The target is a putative thiol peroxidase from Legionella.

Target sequence: MSEIKCNDTIMHTYGELPELNQPAPDFVLTDINLEARSLAIDYAAKPVLINVYPSLDTSVCFASVEKFHQELKGKDIVILGVSMDTPFALKRISNKLGYENIHLLSDIKNRYFGASYGVTIADGPLGGFLARAVFLLDKNHILIHRELVEDIANPPDYEAILAKAHQSFGD

Starting binder: GFSLEDFADIFELYSKMIRFAAEEFAEAVDDGDDEEAEEILEEIYETMEDMYLDFEDFFDEAMSQ

Predicted starting complex, target first:
Amino acid sequence: MSEIKCNDTIMHTYGELPELNQPAPDFVLTDINLEARSLAIDYAAKPVLINVYPSLDTSVCFASVEKFHQELKGKDIVILGVSMDTPFALKRISNKLGYENIHLLSDIKNRYFGASYGVTIADGPLGGFLARAVFLLDKNHILIHRELVEDIANPPDYEAILAKAHQSFGD
Amino acid sequence: GFSLEDFADIFELYSKMIRFAAEEFAEAVDDGDDEEAEEILEEIYETMEDMYLDFEDFFDEAMSQ
């Protein structure tokens, strides 16, 4: 359980973040075509950036998708956007953006990702949504960077995340 | 797949997001911050539009089952 906030509103996450330098927990998420996507099968042998946010209906969440697209396009890294948005809403956004390096995924069907990564908001007015977080996995899906954003109204630390990605996959 | 029974969970999340935004809107109006109030109202509108479109998509999906 971690304490987070949205501006002046204090909330708590359920569970614990995955440990650094350990295999990341697996997951099964729903993609824009209503198909199940798993870390171990669908993204095998690829480095992965997992961008977690409450909802793409907000400008801060949407900006994070654009930022990671622009900064990481052309690199051999898979970018996942994970939220409680429906696959239908995510498909409308995906069609507008056309970003091939980003896969928008929904945890709405079973909520296993939020539970396994410790990012489900447990209480307060946004209980049931996912917090703002970023996880970076190497090609063996070892967790090499993590951030749970203290105030979900703010963006993640792009400089730290991107520096780690360039250091790890710039070889 | 998705069904009409999943809709209650989705509706609850939309309702929470709209309520949270409505409270922020009221505060911005009380503070006299007209630009912030307008931005929040646009986000509420977009959320409501997504909720409406999700109603249509879930109904179409459920009826195709």

All the structures and binding effects here come from a structure prediction model, so take them as reasonable guesses, not measurements.

Round one makes four replacements in the binder: I10E, L13M, E46R and D54E. In the starting design, our reference, I10 rests on target T86, L13 sits against target M84, G128 and F129, and E46 grazes target D57. Binder D54 hydrogen-bonds to target T86 and forms a salt bridge with R92. Predicted affinity falls sharply, and the model cannot place the binder with confidence. A charge at position 10 or a longer acid at 54 could be responsible, but we cannot separate the changes.

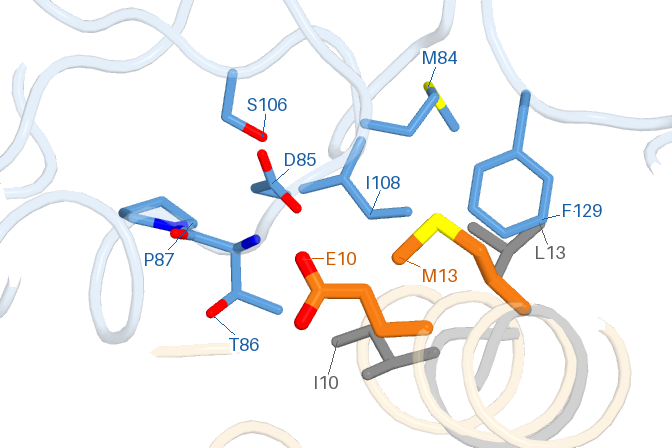
L13M and I10E, laid onto the reference pose near target M84, T86 and F129, with old side chains gray, new ones orange and target residues blue. Throughout, dashed lines are the polar contacts of just the one model drawn; only those that persist from model to model count as bonds in the text.

Round two tries G1L, L13H, E46W and D50A. Besides the contacts at 13 and 46, this involves G1's backbone hydrogen bond to target K109, and D50, which pairs with target R92 but lies near the like-charged target D57. By the model, this variant is far less likely to bind. No reliable pose emerges, though polar histidine on a nonpolar patch is one suspect.

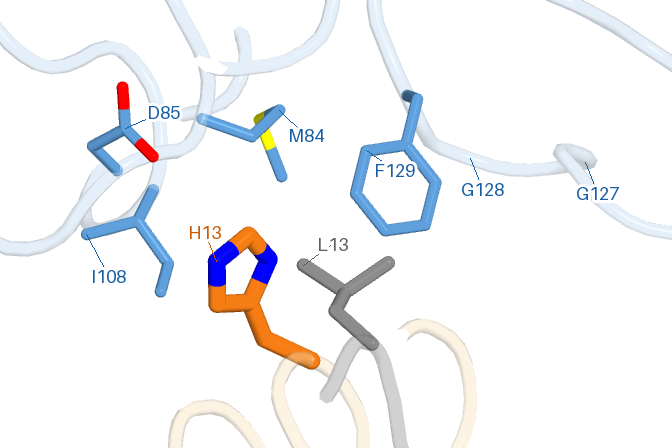
L13H beside target M84, G128 and F129.

Next come D9F and L13Y. Binder D9 only brushes target R111, while L13 lies on its M84 and F129 patch. The pair is predicted to destabilize the complex. F9 leans on R111, and Y13 hydrogen-bonds to target D85 and reaches I108 but leaves G128. New contacts need not mean a better fit, and tyrosine may be too bulky here.

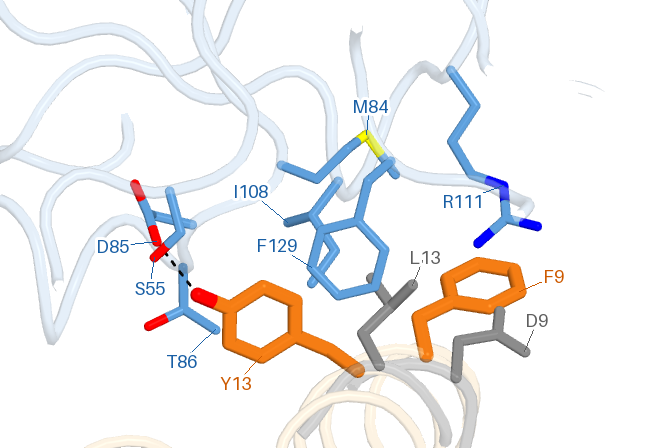
L13Y and D9F with target M84, D85, I108, R111 and F129.

Round four combines L53Y and D54E, at neighboring binder positions that both touch target R92. Predicted affinity falls a long way, leaving no trustworthy pose. Glutamate keeps aspartate's charge but may overshoot its partners, although the larger ring at 53 could also be to blame.

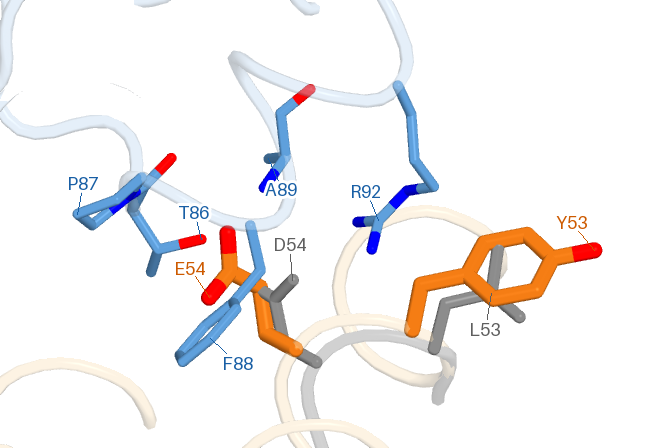
D54E and L53Y, laid onto the reference pose near target T86, F88 and R92.

Round five brings F2W and E43L. Binder F2 nestles among target L34, P87, F88 and I108, and E43 skims target D57, T58 and S59. Predicted affinity rises, and this becomes the reference. W2 touches L34, P87, I108 and K109, while L43 settles against target D57. The broader ring may cover its patch better, and removing E43 may ease repulsion between acids. Either could account for the gain.

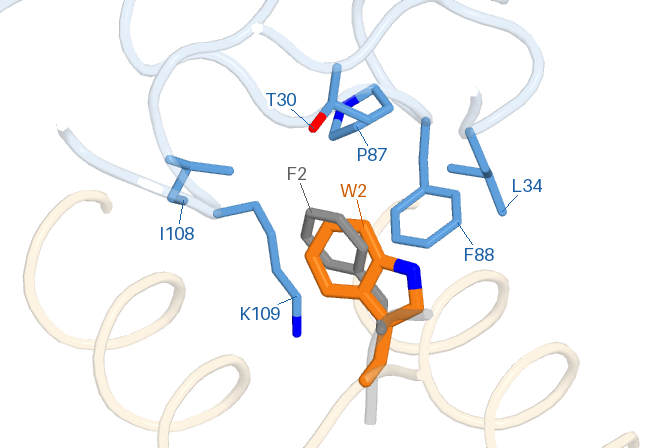
F2W among target L34, P87, F88, I108 and K109.

Round six is a single replacement, L13Q, where the leucine now contacts target M84, I108, G128 and F129. The change is predicted to destabilize the complex severely. Glutamine keeps M84 and I108 but loses the other two, and contacts shift elsewhere. We can infer that a polar amide is a poor match for this greasy surface.

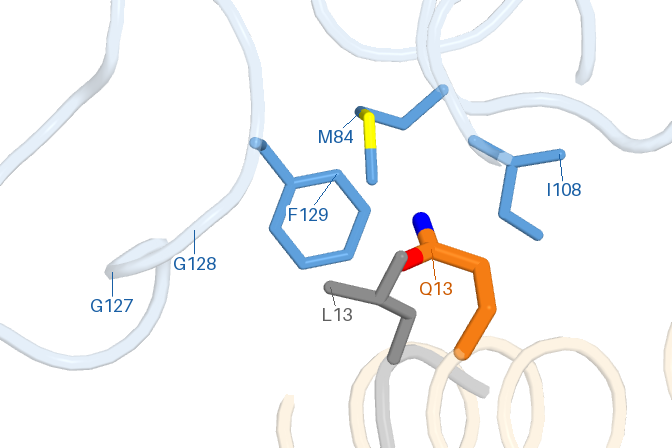
L13Q near target M84, I108, G128 and F129.

Now consider D54Q with E61W. Binder D54 bonds to target T86, the backbone of A89 and R92, while E61 lies on target L34 and F88. The model finds binding much less likely and offers no dependable pose. Glutamine would give up the salt bridge, and tryptophan might crowd its neighbors.

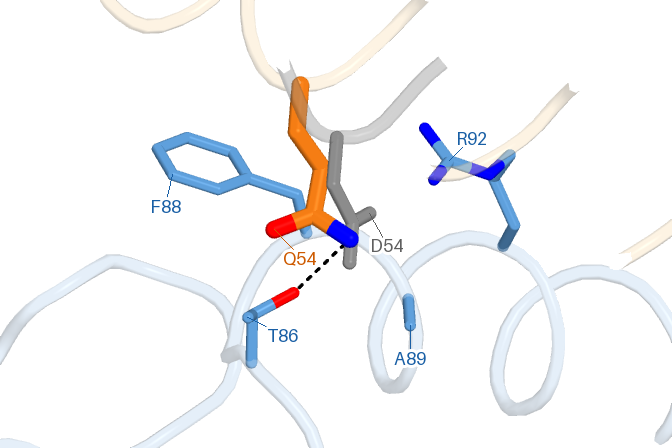
D54Q beside target T86, F88, A89 and R92.

Round eight pairs G1R with E46P. The glycine bonds to target K109 through its backbone, and the glutamate hardly reaches target D57. Predicted affinity falls. Both contacts survive, but binder M17 trades target S55 for L126, and binder E61 leaves F88. Proline may disturb the second helix, though the contacts give no clear explanation.

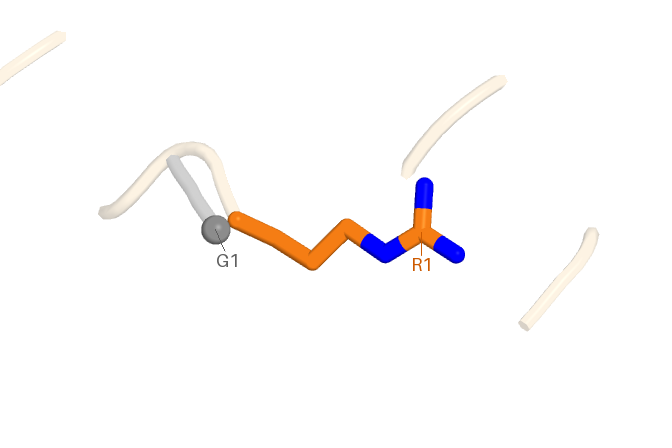
G1R, with no target residue close enough to be drawn.

In round nine we have F20W and E46K. Binder F20 covers target C6, P125 and L126, and E46 still sits at the fringe of target D57. This design is less likely to bind, by the model. W20 keeps the same partners, K46 gains a salt bridge to D57, and binder M17 slips off target S55. Perhaps the larger ring fits less well, but the cause is unclear.

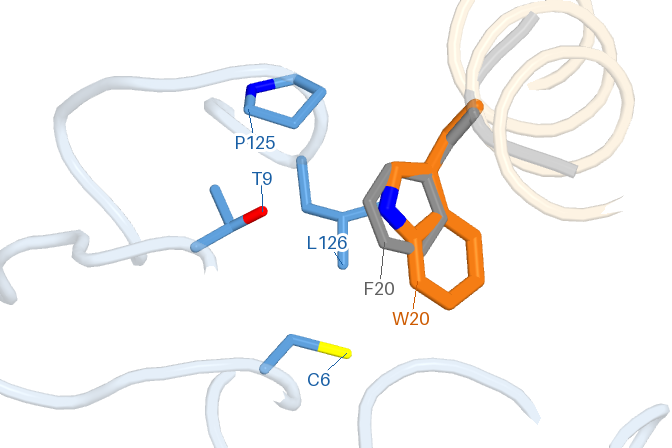
F20W against target C6, P125 and L126.

Round ten makes K16F and D54E. Binder K16 donates a hydrogen bond to the backbone of target G127, and D54 holds its network around T86, A89 and R92. Predicted affinity falls steeply, with no convincing pose. Phenylalanine cannot supply lysine's hydrogen bond, and the recurrence of D54E adds to the suspicion that length matters at 54.

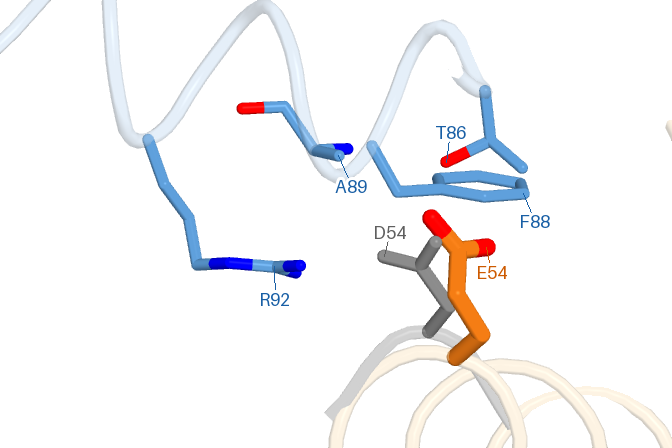
D54E, laid onto the reference pose by target T86, F88, A89 and R92.

Round eleven changes both helices, with L13I, M17R, L53Q and D54R. Binder L13 and M17 share target F129, with M17 also touching S55, while L53 and D54 both meet target R92. The set is predicted to destabilize the complex greatly, and the pose becomes uncertain. Plausibly, R17 brings charge into nonpolar packing and R54 repels R92.

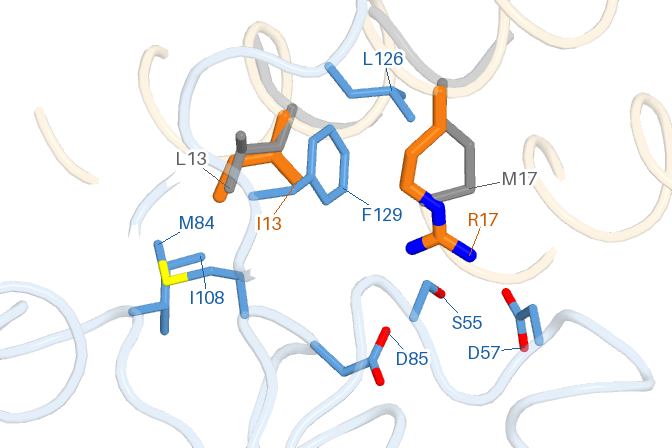
L13I and M17R, laid onto the reference pose near target S55, M84, L126 and F129.

Round twelve tests F58L alone, at a binder residue that lies against target F88. By the model, binding becomes more likely, so we carry L58 into the reference. Leucine keeps the F88 contact, and binder W2 now reaches F88 while leaving I108. Binder L13 also loses target G128. The smaller side chain may let its neighbors settle better around the target's ring.

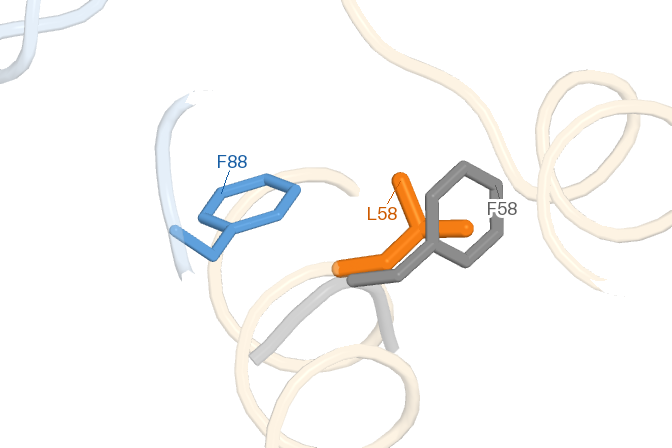
F58L next to target F88.

Then comes D50N, at the binder aspartate that pairs with target R92 close to target D57. Predicted affinity is essentially unchanged, and the reference stays. N50 gives up the salt bridge, keeps a backbone hydrogen bond to R92 and adds a hydrogen bond to D57. Lost attraction and relieved repulsion may roughly cancel.

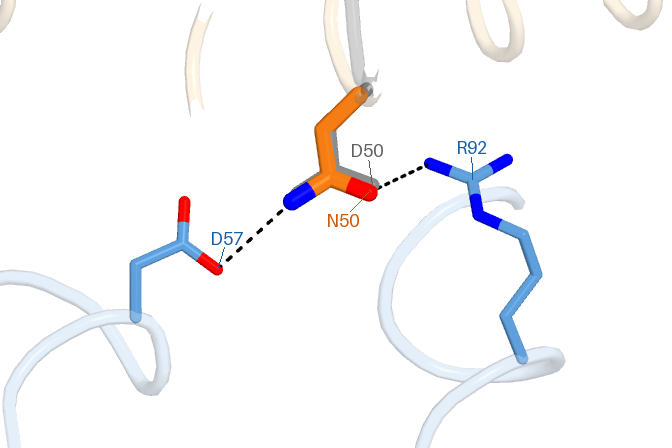
D50N with target D57 and R92.

Round fourteen tries A21Y, where the binder's alanine has no lasting contact with the target. The model rates binding about as likely as before, so we keep the reference. Tyrosine just reaches target D57 and T58, while binder L43 loses its packing on D57, which looks like an even trade.

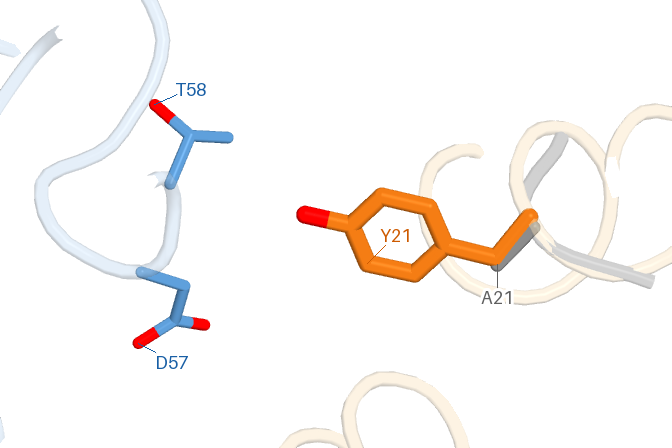
A21Y near target D57 and T58.

Round fifteen groups G1S, D9T, E35D and D50N. Binder G1 bonds to target K109, D9 grazes R111, E35 has no regular partner, and D50 pairs with R92. Predicted affinity holds about level, and none is adopted. S1 keeps the backbone bond, and D35 stays clear of the target. T9 touches target I108 and hydrogen-bonds to R111, while N50 bonds to target D57 and R92. These may be exchanges of similar worth.

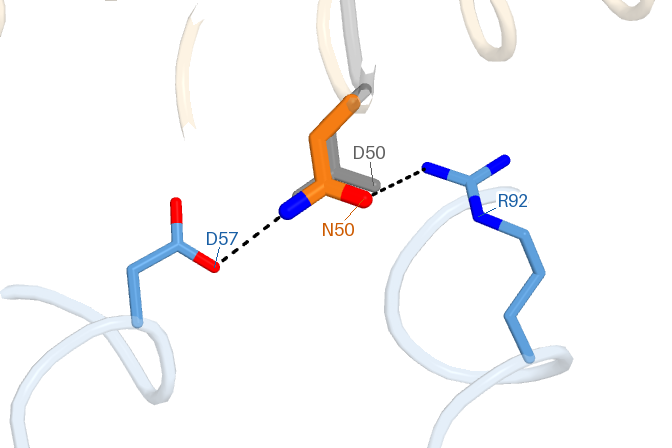
D50N alongside target D57 and R92.

Round sixteen combines A21Y, T47N, D50N and E61V. In the reference, A21 has no steady partner, T47 brushes target D57, D50 pairs with target R92, and E61 rests on target L34. Together they are predicted to stabilize the complex, and all four enter the reference. Y21 and N47 both hydrogen-bond to target D57, N50 bonds to R92, and V61 stays on L34. Binder M17 also gains target L126. Since A21Y and D50N each made little difference alone, the gain probably comes from the other replacements or from the combination. Neutral donors should suit the target's acid, and valine its leucine.

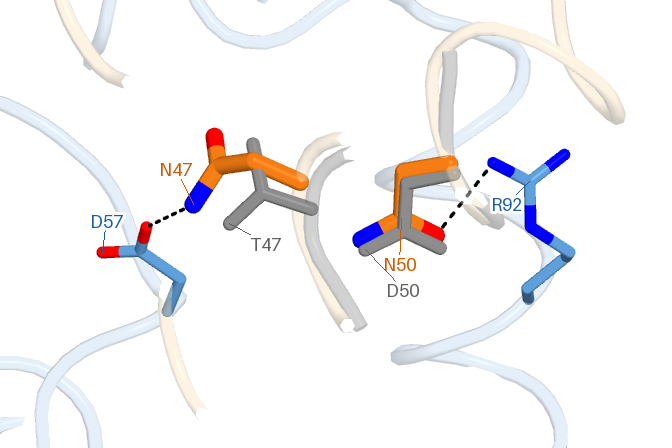
D50N and T47N with target D57 and R92.

Round seventeen introduces E24R and L43F. Binder E24 barely reaches target N7, and L43 lies against target D57. Predicted stability hardly moves, and the reference stands. R24 skims target C6 and N7, F43 skims D57 and S59, and binder Y21 lets go of D57. That loss has no clear cost, so Y21's bond may be dispensable.

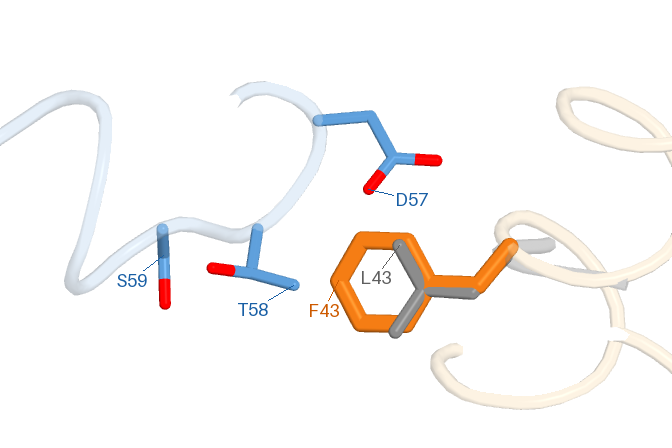
L43F near target D57, T58 and S59.

Round eighteen takes G1S by itself, at the residue whose backbone bonds to target K109. The variant is about equally likely to bind, by the model, and we retain glycine. The bond persists, presumably because it needs no side chain.

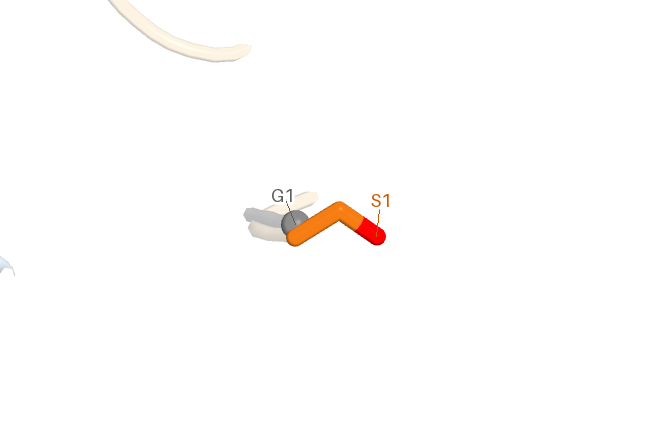
G1S, with no target residue near enough to be drawn.

Round nineteen makes D6L, L13I, K16A and L43P. Binder D6 forms a salt bridge with target K109, L13 touches M84, I108 and F129, K16 bonds to G127, and L43 rests on target D57. Predicted affinity falls heavily. I13 keeps its partners and A16 touches F129, but the salt bridge and the G127 bond disappear, as do the bonds from binder G1 to K109 and N50 to R92. L6 and P43 make only glancing contact. Lost polar anchors and a proline within a helix are both plausible causes.

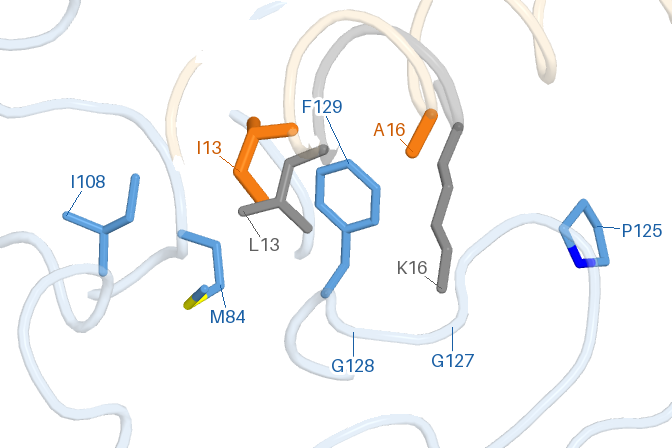
L13I and K16A near target M84, I108, G127 and F129.

The best design overall is the reference from round sixteen, carrying F2W, A21Y, E43L, T47N, D50N, F58L and E61V. Its predicted affinity is far above that of the start, and the model is confident of its interface.

Final binder: GWSLEDFADIFELYSKMIRFYAEEFAEAVDDGDDEEAEEILELIYENMENMYLDFEDLFDVAMSQ

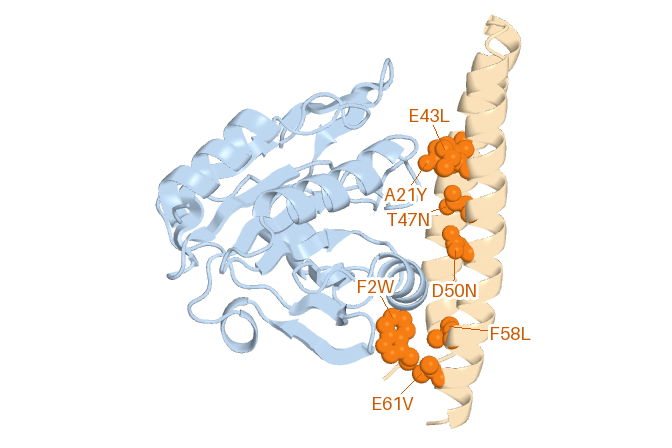
The final complex, with the target pale blue, the binder pale orange and the side chains that differ from the start as orange spheres.

So what does this target want? The predictions favor a nonpolar stripe along the binder's first helix: I10 on target T86, L13 on M84, I108 and F129, M17 on L126 and F129, and F20 on C6, P125 and L126. Around target L34, P87 and F88, they favor a large aromatic at binder position 2, leucine over phenylalanine at 58, and possibly valine at 61.

Among polar contacts, they favor keeping the short, acidic binder D54 against target T86, A89 and R92. Binder L53 and D57 also meet R92, while D6 and D9 pair with target K109 and R111, and K16 bonds to G127. Near the target's own D57, the favored design offers uncharged residues at 21, 43, 47 and 50, including hydrogen-bond donors.

The predictions argue against a polar residue at 13, and against replacing D54 or putting proline in the second helix, although those last two were only tried alongside other changes.